The binder covers two helical stretches of bacterial L(+)-tartrate dehydratase subunit alpha and the glycine-rich loop that follows the second. This surface mixes aliphatic side chains, charged groups and exposed backbone. The binder is a 115-residue nanobody, and both chains are numbered sequentially rather than by an antibody scheme.

Target sequence: MFADIGEELHIEGSLEQAVNEGVRLAYTEGYLRKSVLDPITRKNTLDNTPAVLHIRFVPGDKLLLTVVPKGFGSENMSRLVMLSPSAGLPGILDTIVSTVVSAGASACPPVVVGVGIGGTMETAALLAKRQLLRPLGEPAERSDLAEIEREALERINQTGIGPMGLGGITTALAVHIGALPTHIAGLPVAVNLQCHACRHASEEI

Starting binder: QLQLVESGGGLVQAGGSMRLSCAASRNIESFLVGWHRQAPGKQRELVAKIFRDGTDYADSVKGRFTISRDNTKNTVYLQMNSLKVEDTAVYYCAAVDYREKRHYWGQGTQVTVSS

Folding the sequences together gives this model.
């Protein structure tokens, strides 16, 4: 879940507690799968909490909540690579394409591909996931990123076409790329995949 | 221009193993490389593909076949284990150059699995 919090907004009480209660109620009362457990003991939480909550501050006085139900078939195929800066654009494109190739059917193609370039290990990964919120096929505002999105999408869909150009399935619907300033010594690249059947919902308060 | 030459095919008993090689006439590190097969009376099908460190397999061969590459030899391999009679086919190496958007094929190598 993403929470974009207006800098002028006042929140009374615990946002995290409210989010967890909402998740618990939705999955429990909806008779949905209980799929959250301790990673070591494998003990199920029985209510799908704690929710994964990502917070950022934005200008204004509103709260935007975005719920992103995500299957782990595609999440498990997502990747983060700490590239050398010398890898450059070719290395970025190779990382995107090789991630989708490795995902294969496990990601439930056709997929939406979210990419985060730069920042740090954790901020690149979060940025990649945020790109999945962009309306399907809407290009990046930066023209250089939009060009990389188009090239990556073309390469990805060539991996699904038979070698003689005979029939194939679409592997990806879109590639959505965000970038952050990064240290001169680093080039983080994160690729997060989403199944074509997944949806997200947002509410402004 | 790229030439691909398959080798390593032949006759093998069911349950056996075999490794196919696809030798390229030049560096193919930046290429998507795939193994395809065509059994008698059937359409050609993708068996495995590799791009950089990314690999994928047809469901019928998962866990039995492994695709790999050696960029110093410009060669892509298909290790085939636990072979079955239904794996009998001509196996083709194919490569795609994303920059030129060209597809290249080898001549094929016969694999025959006997019961």
């Amino acid at each position: 879940m993403f929470a974009d919090i207006g800098e002028e907004l006042h929140i009374e009480g615990s946002l995290e507690q409210a989010v967890n209660e909402g998740v618990r109620l939705a999955y429990t009362e909806g008779y949905l799968r209980k799929s959250v457990l301790d990673p070591i003991t494998r003990k199920n939480t029985l209510d799908n909490t704690p929710a994964v909550l990502h917070i950022r501050f934005v200008p204004g006085d509103k709260l935007l909540l975005t719920v992103v139900p995500k299957g782990f078939g595609s999440e498990n195929m997502s990747r983060l690579v700490m590239l050398s800066p010398s890898a450059g654009l070719p290395g970025i494109l190779d990382t995107i394409v090789s991630t989708v190739v490795s995902a294969g059917a496990s990601a439930c193609p056709p997929v939406v591909v979210g990419v985060g370039i730069g920042g740090t290990m954790e901020t690149a990964a979060l940025l990649a996931k945020r790109q999945l919120l962009r309306p399907l096929g809407e290009p990046a505002e930066r023209s250089d990123l939009a060009e990389i999105e188009r090239e990556a999408l073309e390469r990805i869909n060539q991996t699904g076409i038979g070698p003689m150009g005979l029939g194939g399935i679409t592997t990806a619907l879109a590639v959505h790329i965000g970038a952050l300033p990064t240290h001169i010594a680093g080039l983080p690249v994160a690729v997060n995949l989403q199944c074509h059947a997944c949806r997200h919902a947002s509410e402004e308060i | 221009q790229l030439q691909l030459v398959e080798s390593g095919g032949g006759l093998v008993q069911a349950g056996g193993s075999m490794r196919l090689s696809c030798a390229a006439s030049r560096n193919i590190e930046s290429f998507l490389v795939g193994w395809h097969r065509q059994a008698p009376g059937k359409q050609r099908e993708l068996v495995a593909k590799i791009f950089r460190d990314g690999t994928d397999y047809a469901d019928s061969v998962k866990g039995r076949f492994t695709i790999s590459r050696d960029n110093t030899k410009n060669t892509v391999y298909l290790q085939m284990n636990s072979l079955k009679v239904e794996d009998t086919a001509v196996y083709y190496c194919a490569a795609v150059d994303y920059r030129e958007k060209r597809h290249y094929w080898g001549q094929g190598t016969q694999v025959t699995v006997s019961s």

All structures and binding effects here are computed and would need experiments to confirm them. Each mutant adds one binder edit to the running best, initially the starting design.

## Mutant 1: K101A

Binder K101, in CDR3, lies against target E154 and forms a salt bridge with it. If the binder acquires K101A, the complex is predicted to be less stable. No reliable pose emerges, plausibly because alanine has neither the reach nor the charge to pair with the glutamate.

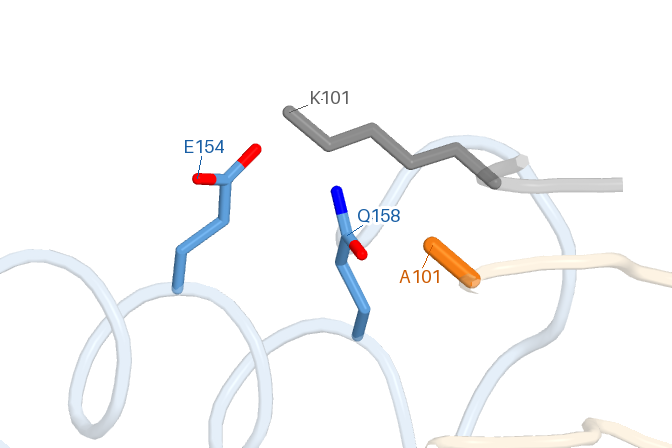
K101A near target E154 and Q158, with the old side chain gray, the new one orange and target residues blue. Each close-up shows one of several predicted models, with close polar atoms joined by dashes; the description keeps to bonds found in a majority of the models.

## Mutant 2: G54N

G54, in CDR2, only grazes target S98, V101 and S102. Between the running best and G54N, the better predicted binder is the running best. The mutant cannot be placed with confidence; asparagine may be too large to sit so near the helix.

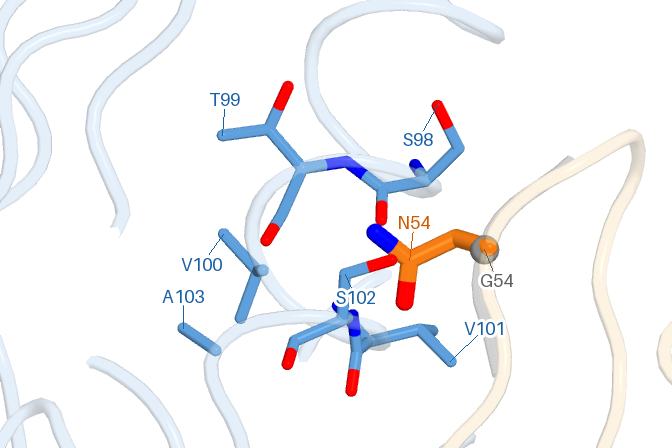
G54N laid onto the earlier pose, beside target S98, V101 and S102.

## Mutant 3: F51V

F51, in CDR2, rests on target D94, V97 and S98. With F51V, the binder is expected to hold the target less firmly. Its placement becomes uncertain, probably because a short, branched side chain cannot cover the helix as the ring does.

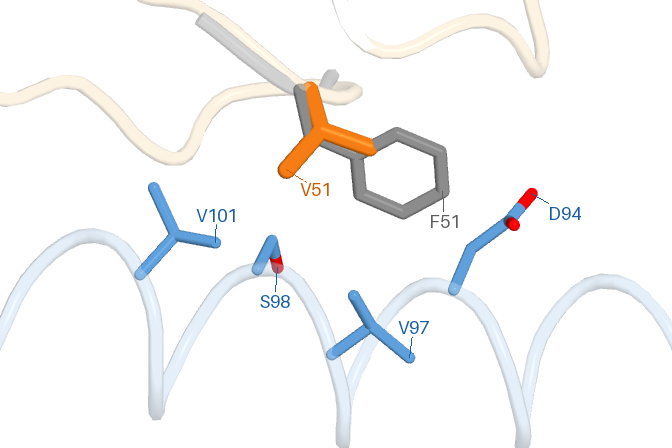
F51V with target D94, V97, S98 and V101.

## Mutant 4: G54V

Valine replaces the binder glycine that skims target S98, V101 and S102. G54V weakens predicted binding. No dependable contacts emerge, but branching next to the backbone may crowd the helix or strain CDR2.

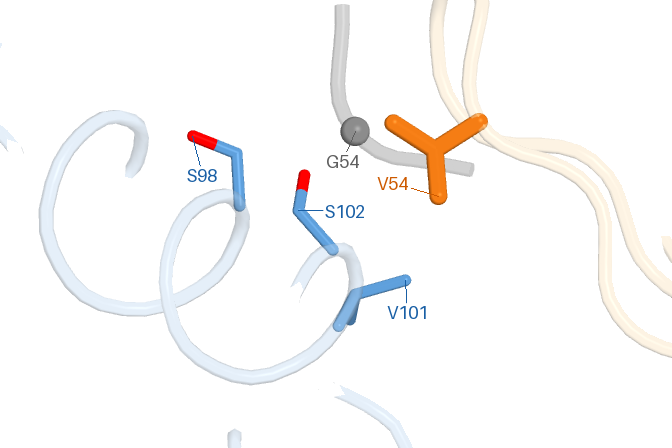
G54V with target S98, V101 and S102.

## Mutant 5: K49A

K49, in CDR2, leans on target V101. In the running best, K49A appears unfavorable to modelled binding. The pose is unresolved, and a likely cost is the packing supplied by lysine's long hydrocarbon stem.

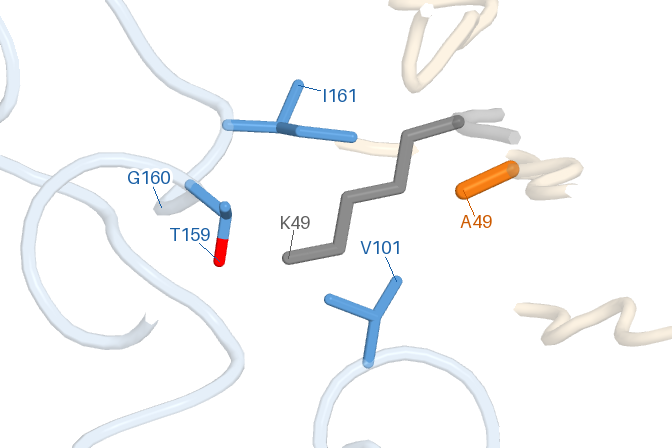
K49A near target V101, T159, G160 and I161.

## Mutant 6: G54A

This edit adds a methyl group where binder G54 brushes target S98, V101 and S102. The computed change in binding is a large increase, and G54A joins the running best. A54 packs against S98 and V101, apparently filling a gap too small for asparagine or valine.

Elsewhere, binder V96 meets target Q158 and binder K101 gains a salt bridge to E151. Binder H36 and R52 lose their packing on target P163 and D94, respectively, and binder D53 loses its salt bridge to R79.

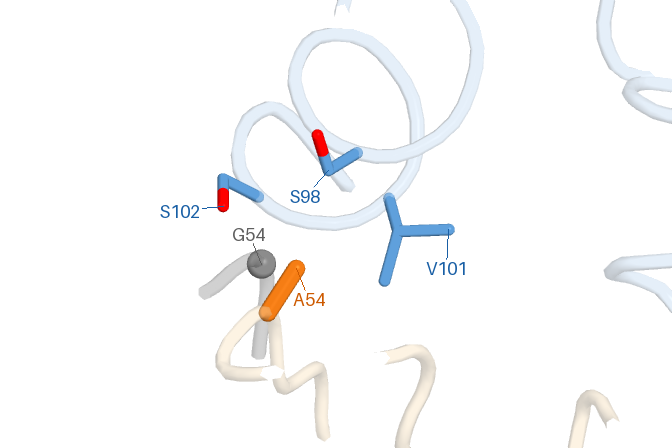
G54A with target S98, V101 and S102.

## Mutant 7: F51W

Binder F51 still covers target D94, V97 and S98. If it becomes tryptophan, the complex is predicted to be far less stable. No convincing pose is found, suggesting that the double ring overfills the space.

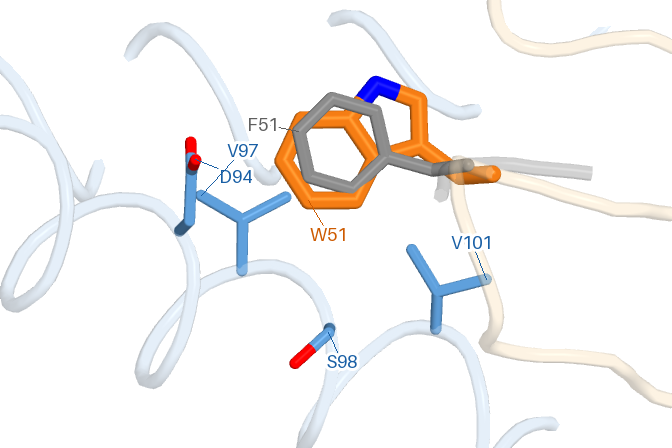
F51W with target D94, V97, S98 and V101.

## Mutant 8: K49S

Binder K49 now touches target V101 and hydrogen-bonds to the T159 backbone. Given the running best and K49S, the prediction strongly prefers the running best. The mutant has no settled placement. Serine, like alanine, is presumably too short to stand in for lysine.

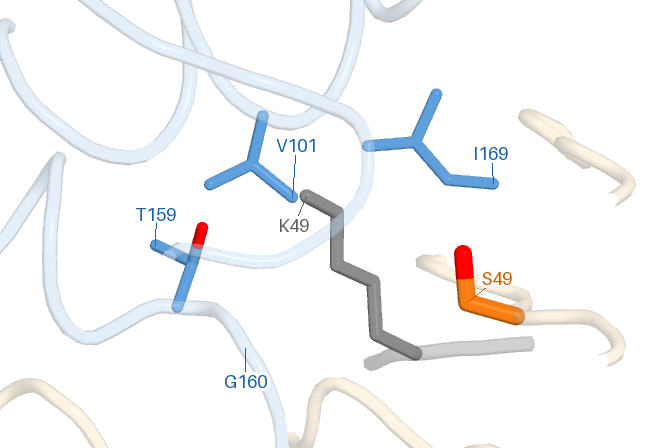
K49S near target V101, T159, G160 and I169.

## Mutant 9: F51L

Leucine replaces the binder ring lying on target D94, V97 and S98. With F51L, the modelled binder holds the target far less firmly, and its pose is uncertain. Taken with valine and tryptophan, this suggests that phenylalanine's shape matters beyond its hydrophobicity.

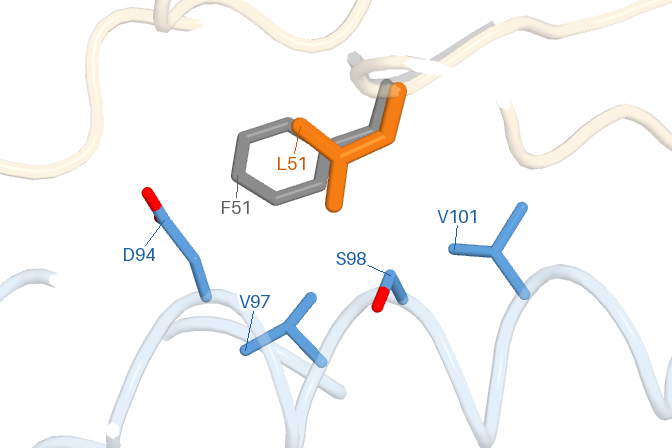
F51L with target D94, V97, S98 and V101.

## Mutant 10: A54L

Binder A54 nestles against target S98 and V101. A54L greatly weakens predicted binding. No trustworthy pose remains, consistent with room for a methyl group and little more.

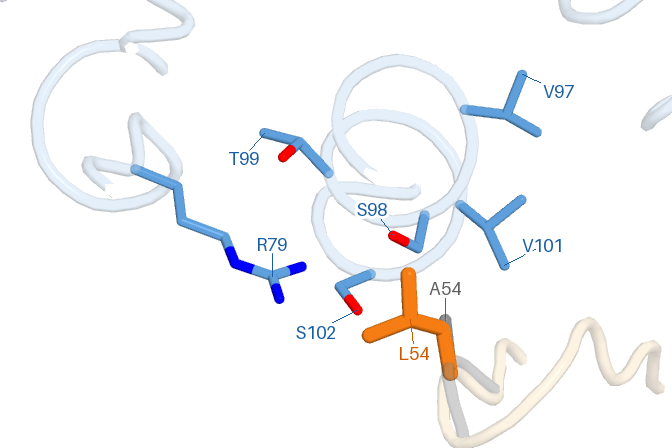
A54L laid onto the earlier pose, near target R79, S98, V101 and S102.

## Mutant 11: H103T

H103, in CDR3, makes only glancing contact with target Q158 at this stage. H103T appears favorable to computed binding and is carried forward. T103 lightly touches target I161 and G162, while binder D56 loses its contact with target V101. These small changes do not readily explain the gain.

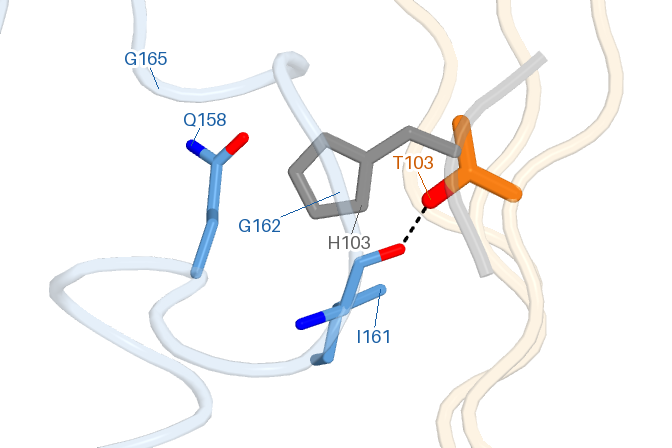
H103T with target Q158, I161, G162 and G165.

## Mutant 12: L32Y

L32, in CDR1, sits against target Q158. For L32Y, the predicted change in binding is a large decrease. The mutant cannot be positioned reliably; the longer, rigid tyrosine may collide with the target loop.

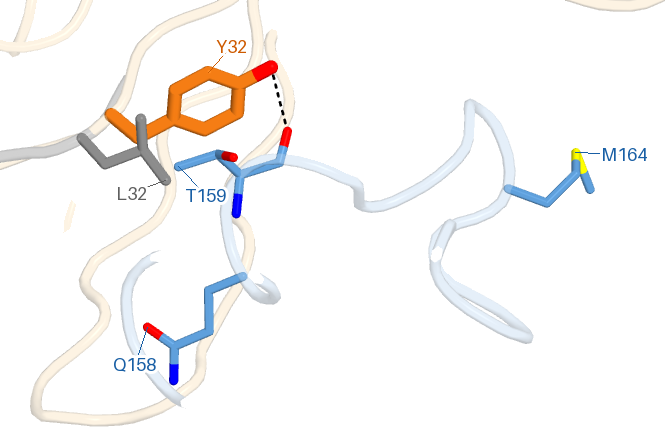
L32Y near target Q158, T159 and M164.

## Mutant 13: Y98E

Y98, in CDR3, lies on target R155 and I161 and hydrogen-bonds to the R155 backbone. If the binder takes on Y98E, the complex is expected to be much less stable. No clear pose results. Glutamate could in principle pair with the arginine, but it probably sacrifices aromatic packing and brings charge beside nonpolar surface.

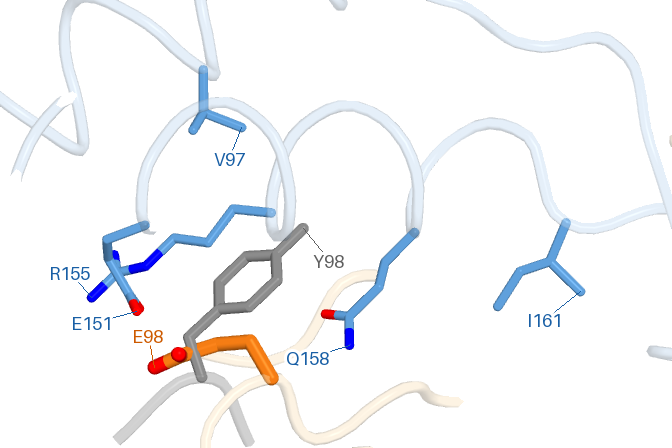
Y98E among target V97, E151, R155, Q158 and I161.

## Mutant 14: G34D

G34, in CDR1, has no consistent contact with the target. Of the running best and G34D, the running best is predicted to bind better. D34 finds no steady partner either, but the pose shifts and binder Y98 reaches target V97. The cost may be indirect, as the contacts do not account for it.

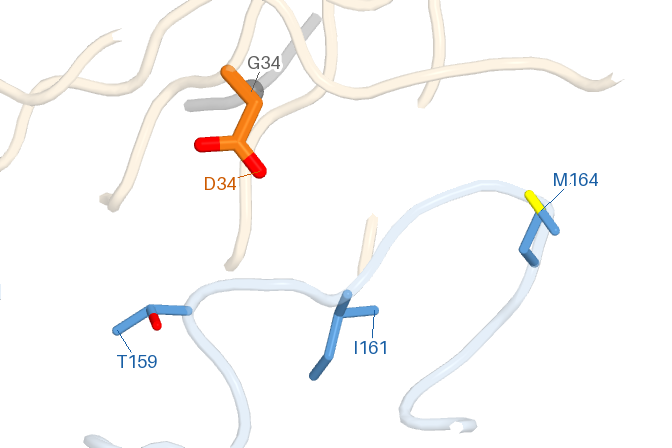
G34D near target T159, I161 and M164.

## Mutant 15: R99D

R99, in CDR3, makes no lasting target contact. With R99D, the binder is predicted to hold the target more firmly, and this mutant becomes the running best. D99 forms a salt bridge with target R155, and binder Y98 gains packing on V97. Reversing the charge likely turns a possible repulsion into an attraction.

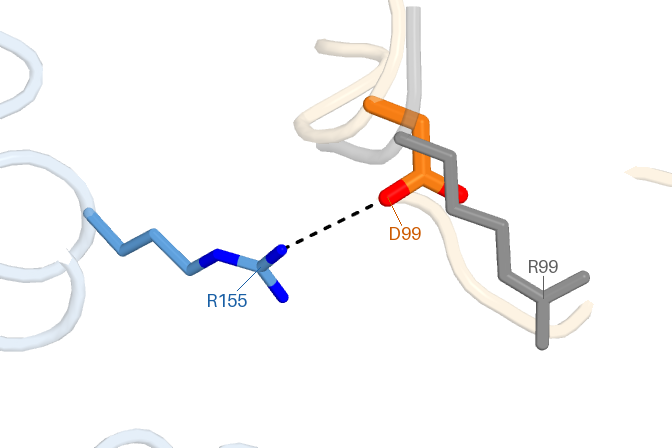
R99D with target R155.

## Mutant 16: Y98Q

Binder Y98 now spans target V97, R155 and I161, keeping its hydrogen bond to the R155 backbone. Y98Q weakens computed binding. Q98 retains both interactions with R155 but gives up V97 and I161. The pose also moves, and binder L32 and H36 lose their hold on target L166. The ring's breadth therefore seems to supply something the hydrogen bond cannot.

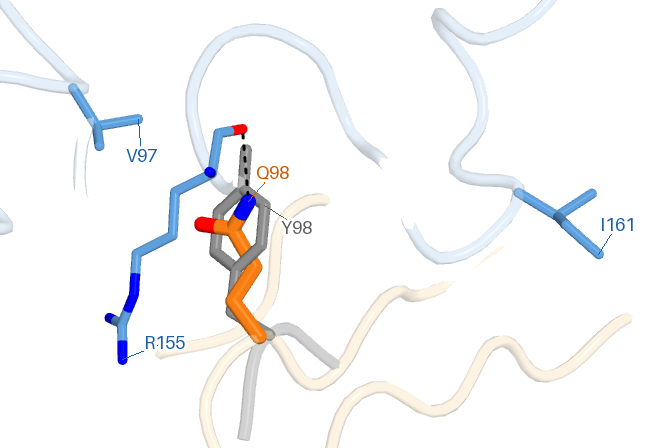
Y98Q with target V97, R155 and I161.

## Mutant 17: K101M

Binder K101 forms salt bridges with target E151 and E154, rests on I161 and shares a backbone hydrogen bond with G162. In the running best, K101M looks highly unfavorable to predicted binding. No credible pose is obtained. Methionine keeps much of lysine's length, so this result, alongside alanine's, points to the positive charge.

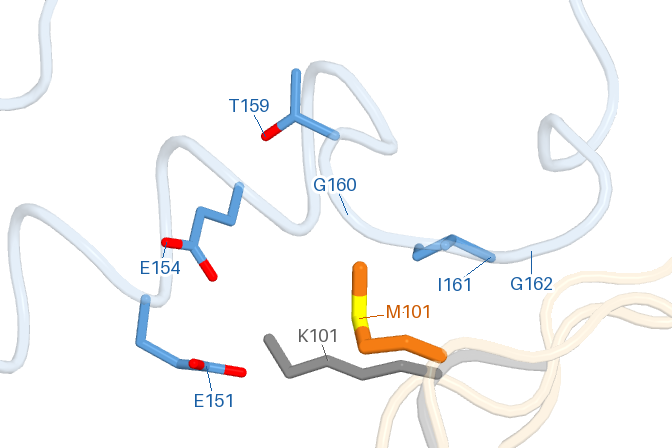
K101M laid onto the earlier pose, near target E151, E154, I161 and G162.

## What the target favors

The best design overall is G54A/R99D/H103T, with a confidently modelled interface and far better predicted binding than the start.

Final binder: QLQLVESGGGLVQAGGSMRLSCAASRNIESFLVGWHRQAPGKQRELVAKIFRDATDYADSVKGRFTISRDNTKNTVYLQMNSLKVEDTAVYYCAAVDYDEKRTYWGQGTQVTVSS

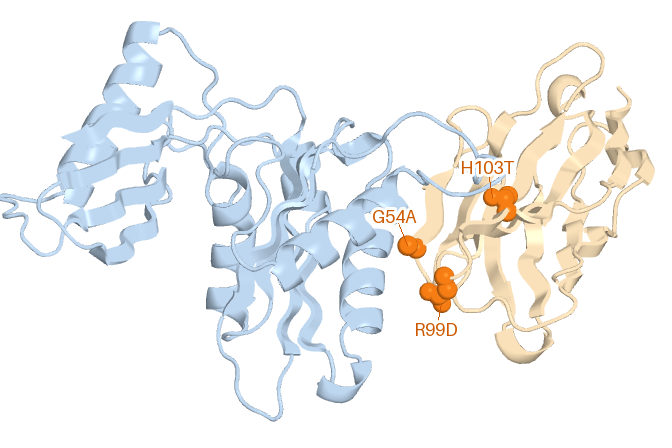
The final complex, with the target pale blue, the binder pale orange and side chains that differ from the start as orange spheres.

Against the target helix from D94 to S102, the predictions favor a close steric fit: phenylalanine at binder position 51, alanine at 54 and a long lysine at 49. Binder R52 adds a salt bridge to D94, though no mutant tests it.

At the other helix, they favor complementary charges, with binder K101 facing target E151 and E154, and binder D99 facing R155. The aromatic binder Y98 links both helices and target I161.

Along the target loop, they prefer leucine to tyrosine at binder position 32 and threonine to histidine at 103. In the final model, T103 hydrogen-bonds to the backbone of target G162 and G165, while binder L32, H36 and V96 gather around L166.

On the binder, the predictions argue against side chains larger than alanine at 54, aliphatic or bulkier replacements for F51, shortening K49, neutralizing K101, trading the Y98 ring for a flexible polar chain, and putting aspartate at 34.